Engineer: The target is an FeS cluster biogenesis domain-containing protein, or one domain of it. The site is mostly loops and strands, with a little helix, and the binder is a nanobody.

Target sequence: MKYLIDAIMDIAKENPDGFTIELSTLLKVEKGFSIAYKETQNCFGVDGLEIVIEHAKRHGNVVGGWLNEDNNLFYFDSVKILEDEREAIRLGIENEQIAIFDLTNLRLIKL

Starting nanobody: QVQLVESGGGMVQPGGSLRLSCAASGFTFSEYGMSWVRRAPGKGPEWVSTINGVYGIIDYADSVKGRFTISRDNAKNTLYLQMNSLKPEDTALYYCAKEDSSGGVSFYYWGQGTQVTVSS

Computed backbone of the complex, before any changes:
């Protein structure tokens, strides 16, 4: 576990604008829609990442991260990747998210 | 609708203490991260501290670490900021903020603020 946290923290340092990675490979997820799970919302730092990793292993096996420039804390999300935009929007609303991310076109979709 | 009402501000001498409160309504308080943000005269907003909702993870701005303590009482829907060893630089309007979730951005709902004035 510690090596996985360290590896993801290194990825975070290199990608303050955001990243989405698959936990098994640590490779970037480049297509589809990323929808954060409500259960791990507002998780930040190493303590937050540990929680997000454990959740992701039992759900979508994908972790997102981004630097919140308002407080300079690095946030992490357990996410689901979907291919269909309408299903992604529906899931985002179900998880009470104010936005989801379109990885294919690199745009934020406000809900 | 989200409502946040700050209280507990006032005038205090350097080295003194104050405890701020924020009464929250209109959302499931325990599920959302909460923050304190302050605005000194003539300056932009400065983040002070954040506490995660579900897991209670906490962090502070370097300028207040060791002096300020954020806490929450989910049964009372109330966020607190205990401010000790106050300095003139802490003089500001203090806002309570609710953090919304977004994959890639944060949005905040704000209260009206409570004034803290530290002067000799």
């Amino acid at each position: 576990m510690k090596y996985l946290i360290d590896a993801i923290m290194d990825i975070a340092k290199e990608n303050p604008d955001g990243f989405t990675i698959e936990l098994s490979t640590l490779l970037k997820v480049e297509k589809g829609f990323s929808i954060a799970y409500k259960e791990t919302q507002n998780c930040f730092g190493v303590d937050g990442l540990e929680i997000v990793i454990e959740h992701a292993k039992r759900h979508g096996n994908v972790v997102g991260g981004w630097l919140n420039e308002d407080n300079n804390l690095f946030y992490f999300d357990s996410v689901k990747i979907l291919e269909d935009e309408r299903e992604a929007i529906r899931l985002g609303i179900e998880n009470e998210q104010i936005a989801i991310f379109d990885l294919t076109n690199l745009r934020l979709i406000k809900l | 609708q989200v409502q946040l009402v700050e209280s507990g501000g006032g005038m205090v001498q350097p080295g003194g203490s104050l405890r701020l409160s924020c009464a929250a309504s209109g959302f499931t308080f325990s599920e959302y991260g909460m923050s304190w943000v302050r605005r000194a005269p003539g300056k932009g907003p400065e983040w002070v501290s954040t506490i995660n909702g579900v897991y209670g993870i906490i962090d502070y701005a370097d300028s207040v670490k060791g002096r300020f303590t954020i806490s929450r009482d989910n049964a009372k829907n109330t966020l607190y900021l205990q401010m000790n060893s106050l300095k003139p630089e802490d003089t500001a309007l203090y806002y309570c903020a609710k953090e919304d979730s977004s994959g890639g951005v944060s949005f905040y709902y704000w209260g009206q603020g409570t004034q803290v004035t530290v002067s000799s």

Analyst: Numbering is sequential along each chain. All structures and binding effects here are computed from modelled interfaces, not measured.

Engineer: What does Y55I+D59S do in CDR2?

Analyst: The predicted effect is neutral, so the start remains the running best. Ile55 keeps Tyr55's contact with target Ile51 but loses Cys43 and the hydrogen bond to Glu39's backbone. Ser59 still meets target Leu73 and adds Phe44. Binder Val54 now reaches target Thr40 and Cys43, which may compensate.

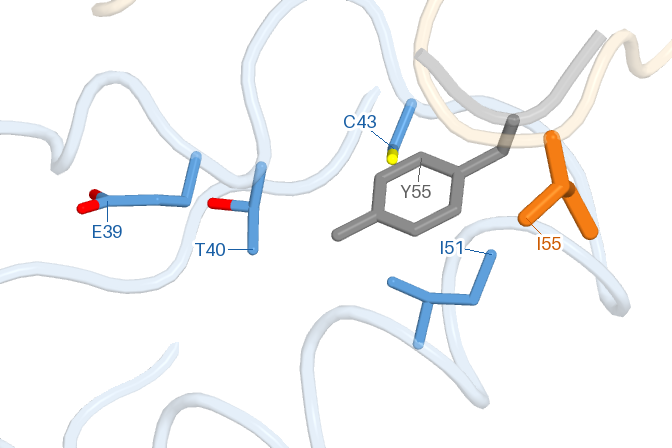
Y55I, with the old side chain gray, the new one orange, and target Glu39, Cys43 and Ile51 blue. The close-ups each come from a single predicted structure, whose polar contacts are dashed; some don't hold up in repeat predictions, and the text doesn't count them.

Engineer: And T50V+I57W+G103Y, across CDR2 and CDR3?

Analyst: It is predicted to impair binding severely. Val50 stays against target Phe44, Trp57 adds target Cys43 and Gly48, and Tyr103 reaches target Phe19, Thr20 and Trp66, which glycine does not. Binder Tyr32 loses target Gln41 and binder Tyr55 loses its hydrogen bond, so the added bulk may displace existing contacts.

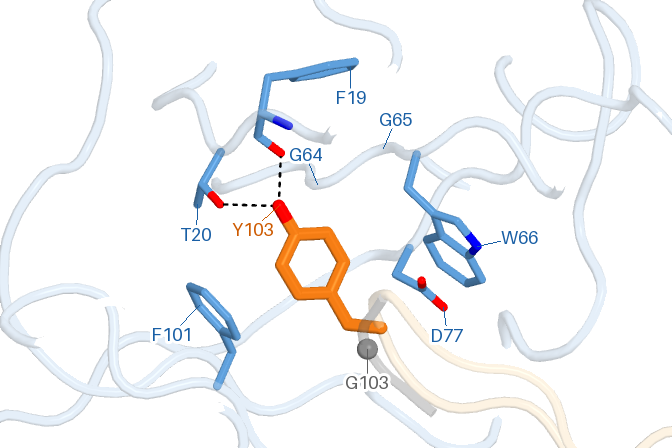
G103Y with target Phe19, Thr20 and Trp66.

Engineer: What about Y55N+G104D+F107I, in the same loops?

Analyst: The predicted effect is strongly negative, and no reliable pose emerges. The edits remove aromatic rings from target Ile51 and Ile98 and introduce a charge near target Trp66. Any of these could be responsible.

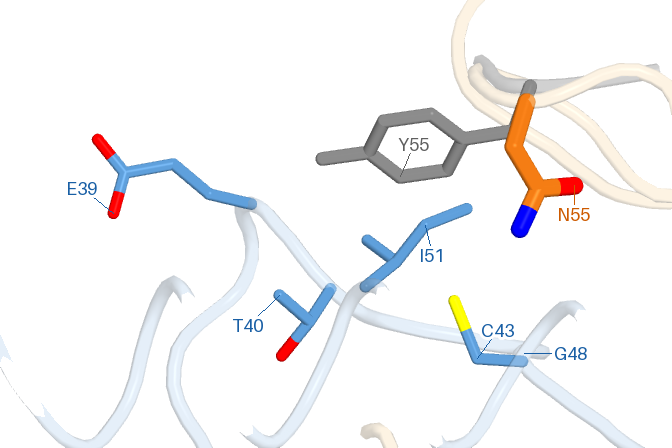
Y55N overlaid on the earlier pose, with target Glu39, Cys43 and Ile51.

Engineer: How does Y32N+Y55Q+I57N fare, in CDR1 and CDR2?

Analyst: This trial is predicted to impair binding greatly. Asn32 loses tyrosine's contacts with target Gln41 and Glu96, and Gln55 keeps only target Ile51. Asn57 bonds to target Phe44's backbone but gives up Asp47 and Ile51. These amides probably cover the surface less well.

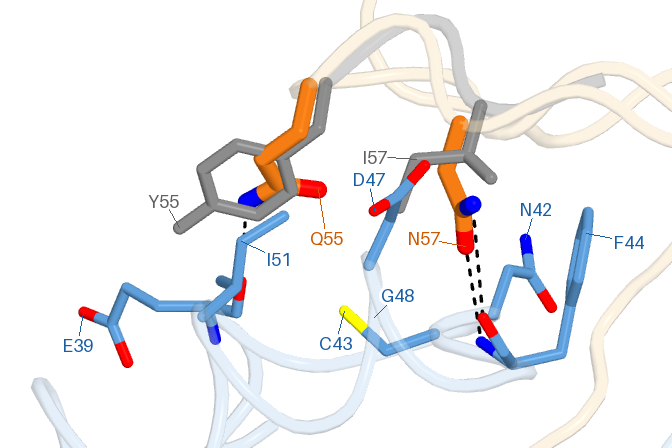
Y55Q+I57N with target Phe44, Asp47 and Ile51.

Engineer: What does E31L do alone, in CDR1?

Analyst: Its predicted effect is negative. Leucine removes Glu31's charge from beside target Glu96, but also its salt bridge to target Lys38, and binder Tyr55 loses its hydrogen bond. Those losses seem to outweigh any relief from repulsion.

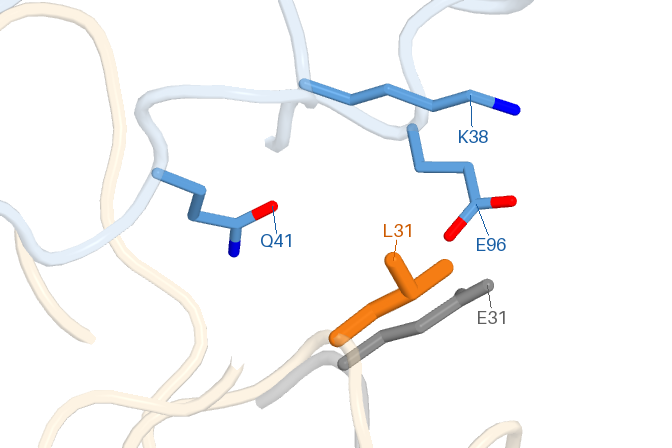
E31L with target Lys38 and Glu96.

Engineer: And Y55N+E99I, in CDR2 and CDR3?

Analyst: The predicted effect is very negative, with no dependable placement of the binder. Isoleucine cannot reproduce Glu99's hydrogen bond to target Tyr75, but binder Tyr55's ring goes too, so the causes cannot be separated.

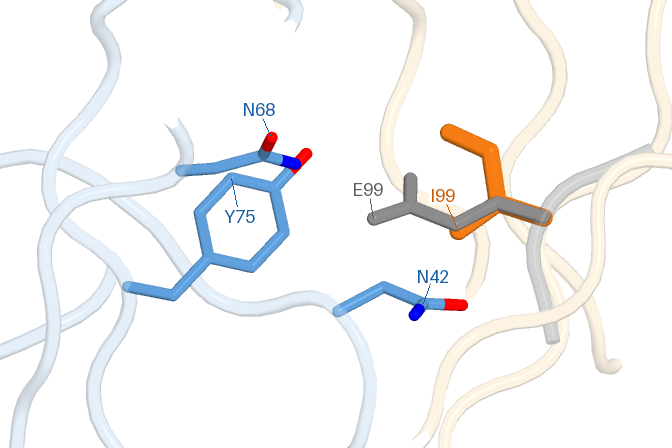
E99I overlaid on the earlier pose, with target Asn42, Asn68 and Tyr75.

Engineer: What comes of Y32I+G103P+F107W, in CDR1 and CDR3?

Analyst: It is predicted to improve binding and becomes the running best. Where Gly103 only grazes the target, Pro103 rests on target Ala36 and Asp77, and its ring may stiffen the loop. Binder Ser101 gains hydrogen bonds to target Gln41 and Asn42. However, Ile32 loses target Gln41 and Glu96, and Trp107 loosens against target Ile98. No edit can take sole credit.

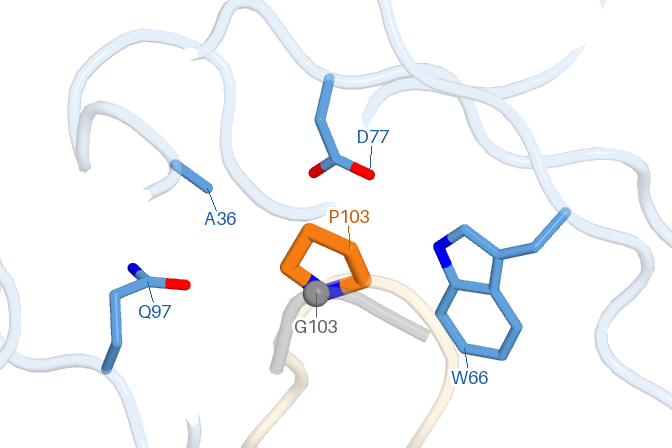
G103P with target Ala36 and Asp77.

Engineer: From there, what about I32Y+D100G, in the same loops?

Analyst: The predicted effect is positive, and both edits carry forward. Tyr32 returns to target Gln41. Gly100 trades aspartate's contact with target Ile98 for a backbone hydrogen bond to target Asn42. Restoring the ring may help, as may removing a charge from beside a nonpolar side chain.

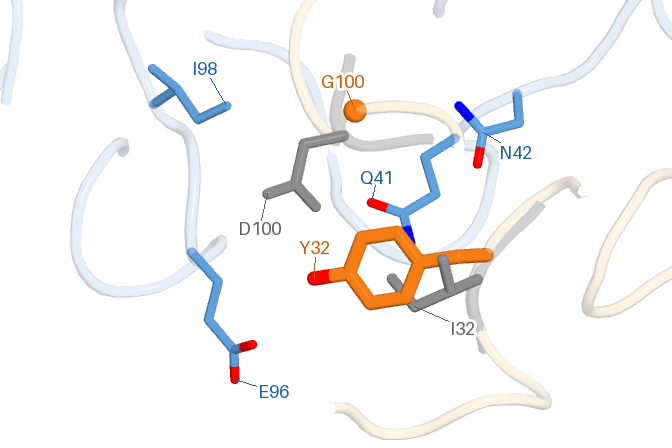
I32Y+D100G with target Gln41, Asn42 and Ile98.

Engineer: What does S106R do in CDR3?

Analyst: Predicted binding is about unchanged, so serine stays. Arginine replaces its hydrogen bond to target Asp70 with a salt bridge and lies against target Trp66 and Asn68. The cost of ordering a long side chain may cancel the gain.

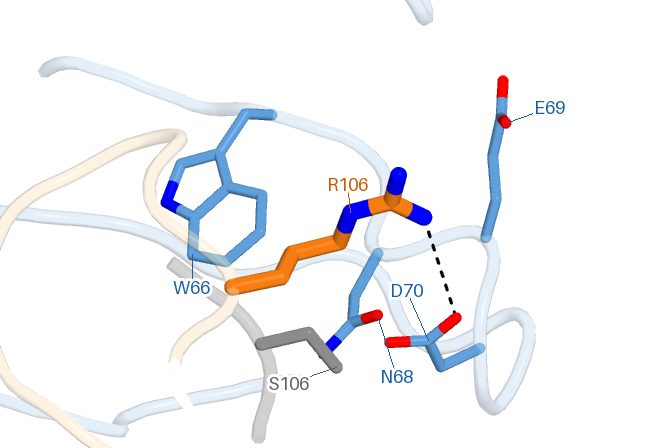
S106R with target Trp66, Asn68 and Asp70.

Engineer: And Y32F+P103L, in CDR1 and CDR3?

Analyst: The pair is predicted to impair binding. Phe32 only skims target Gln41. Leu103 keeps proline's partners and adds target Ile35 and Ile100, but binder Ser101 and Ser102 lose hydrogen bonds along target Glu96 to Ile98. Proline may hold the loop in a better shape for those bonds.

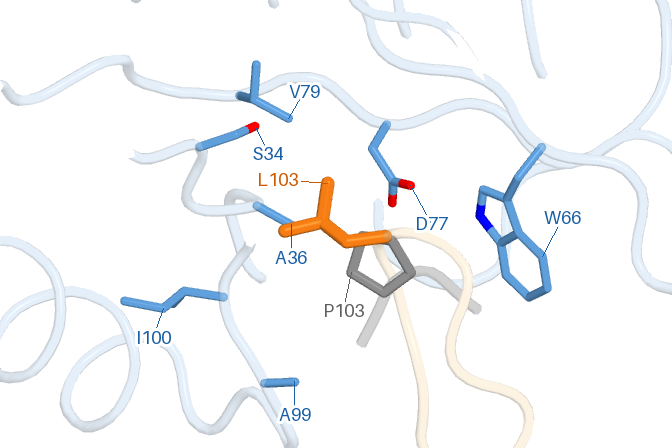
P103L with target Ala36, Asp77 and Ile100.

Engineer: How about S102T+P103W, both in CDR3?

Analyst: Here the predicted effect is negative. Thr102 touches target Ile98 and Ala99 but lacks serine's hydrogen bonds to their backbones and to Gln97. Trp103 leaves target Ala36 and Asp77 for Trp66. Larger side chains seem to fit this stretch poorly.

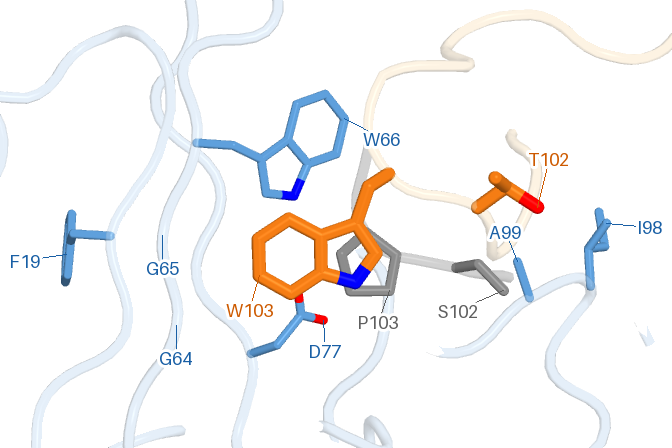
S102T+P103W with target Trp66, Asp77, Ile98 and Ala99.

Engineer: What follows from E31Q+G100T+S106K, in CDR1 and CDR3?

Analyst: Essentially no change is predicted, and the running best stands. Gln31 loses the salt bridge to target Lys38 but keeps a backbone bond to target Gln41. Thr100 retains target Asn42 and adds Ile98, while Lys106 swaps target Asp70 for Asn68. Gains and losses may balance.

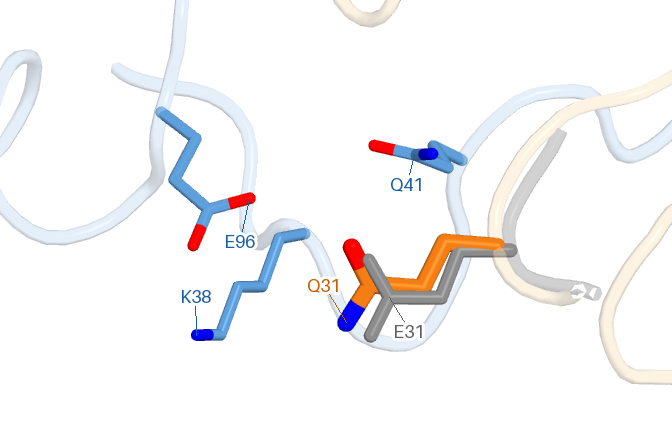
E31Q with target Lys38, Gln41 and Glu96.

Engineer: And Y55H+S101N+W107E, in CDR2 and CDR3?

Analyst: Together they are predicted to impair binding. Asn101 keeps serine's bonds and adds target Gln41, and Glu107 meets target Ile98 where tryptophan has no stable partner. His55, though, loses target Glu39 and Cys43. Ile55 loses those too in a neutral trial, so the charge beside target Ile98 may also matter.

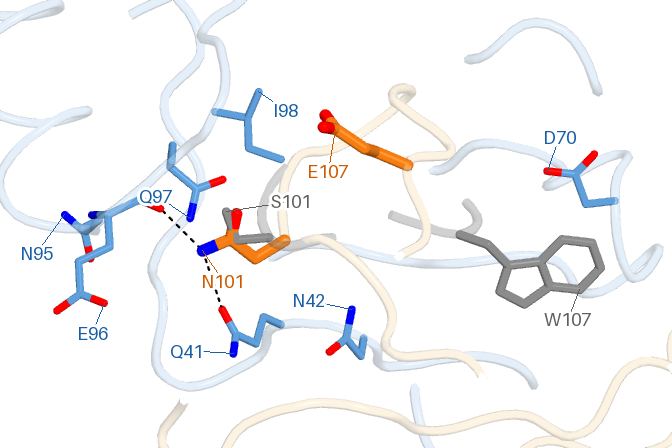
S101N+W107E with target Gln41, Glu96 and Ile98.

Engineer: What does S101M+Y108E do in CDR3?

Analyst: Its predicted effect is negative. Met101 lacks serine's hydroxyl and loses the bond to target Glu96's backbone. Glu108 brings a charge near target Ile98, where tyrosine makes no lasting contact. Either could contribute.

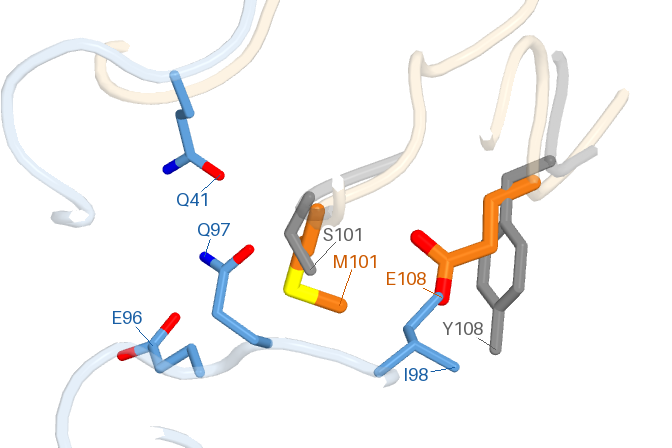
S101M+Y108E with target Glu96, Gln97 and Ile98.

Engineer: How does Y32T+N52M fare, in CDR1 and CDR2?

Analyst: It is predicted to impair binding sharply, leaving the pose uncertain. Methionine cannot replace Asn52's hydrogen bonds to the backbone of target Gln41 and Asn42, and Thr32 lacks the ring that covers Gln41. The binder may lose two holds on one loop.

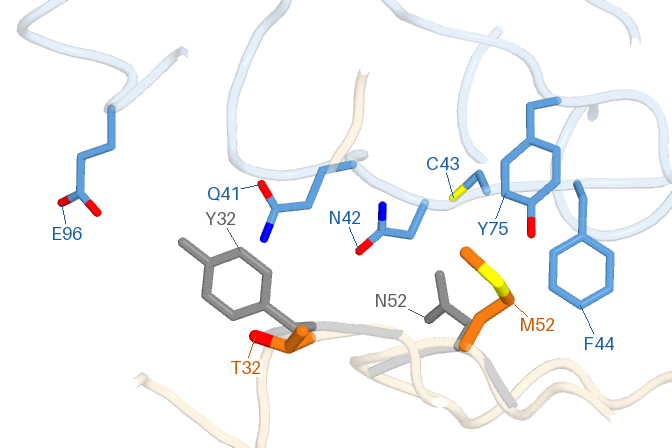
Y32T+N52M overlaid on the earlier pose, with target Gln41 and Asn42.

Engineer: What about S106L alone, in CDR3?

Analyst: The predicted effect is negative. Leucine touches target Trp66 and Asn68 but forfeits serine's bond to Asp70. Since arginine and lysine appear in neutral trials, a polar or positive side chain probably suits this acidic neighborhood better.

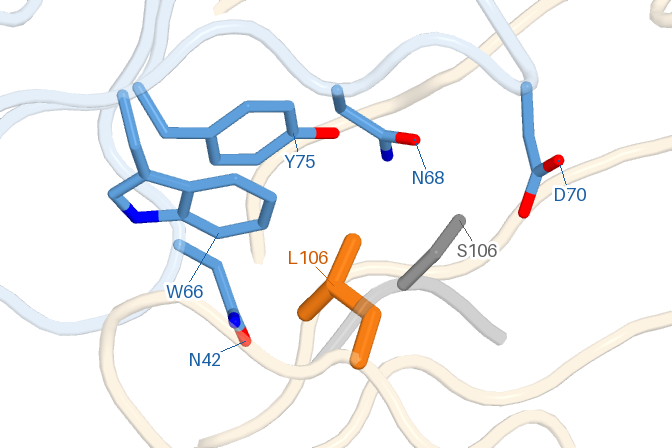
S106L with target Trp66, Asn68 and Asp70.

Engineer: And N52R+S102N, in CDR2 and CDR3?

Analyst: A large negative effect is predicted, without a trustworthy pose. Binder Asn52 and Ser102 both bond to target backbone, and longer replacements may not fit that geometry despite being polar.

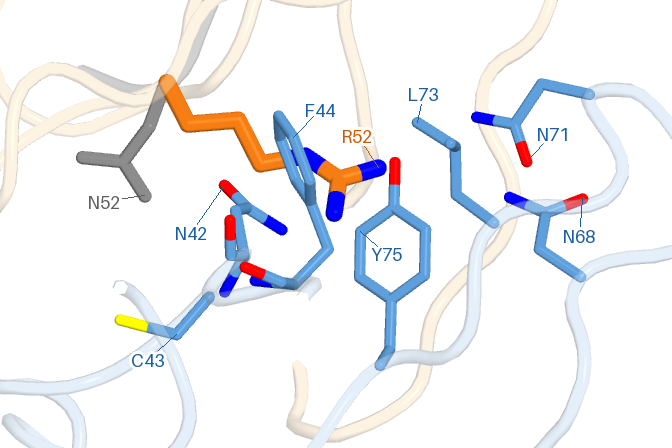
N52R overlaid on the earlier pose, with target Asn42, Phe44 and Tyr75.

Engineer: What does V54R do in CDR2?

Analyst: It is predicted to improve binding and is kept. Valine has no consistent partner, whereas Arg54 lies against target Glu39. Their opposite charges may help, although no salt bridge is modelled. Binder Ser101 also gains a bond to target Ile98's backbone.

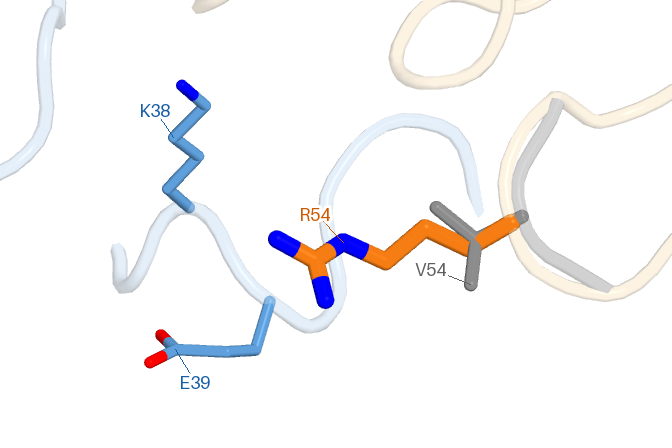
V54R with target Lys38 and Glu39.

Engineer: Which design is best overall?

Analyst: The one carrying V54R+D100G+G103P+F107W, which is predicted to bind far better than the start.

Its sequence: QVQLVESGGGMVQPGGSLRLSCAASGFTFSEYGMSWVRRAPGKGPEWVSTINGRYGIIDYADSVKGRFTISRDNAKNTLYLQMNSLKPEDTALYYCAKEGSSPGVSWYYWGQGTQVTVSS

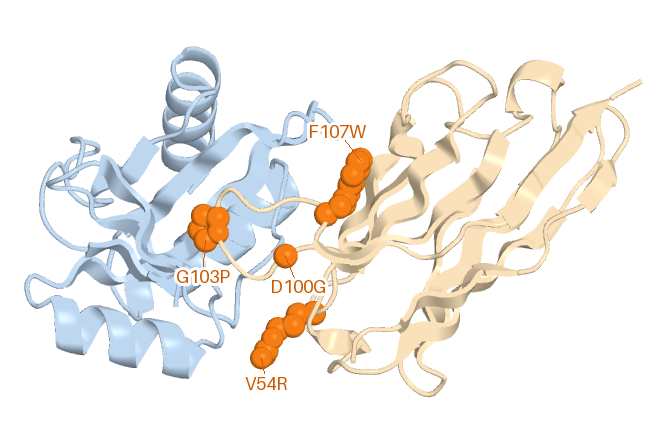
The final complex, with the target pale blue, the binder pale orange and side chains differing from the start as orange spheres.

Engineer: So what does this target want from a binder?

Analyst: Along target Glu39 to Phe44, the predictions favor binder Tyr32 and Tyr55 for ring packing, Asn52 for bonds to the backbone, a moderately sized nonpolar Ile57, and Arg54 beside the acidic Glu39. In CDR3, they favor Glu99 bonding to target Tyr75, a small uncharged residue at 100, serines at 101 and 102 bonding along target Glu96 to Ala99, and a compact proline at 103.

They disfavor leucine at binder positions 31 and 106, bulk at 103, and longer side chains at 52 and 102. Only positions 31, 54 and 106 are edited alone, so the other preferences are less certain. Extra contacts tend to bring no predicted benefit when existing hydrogen bonds are lost.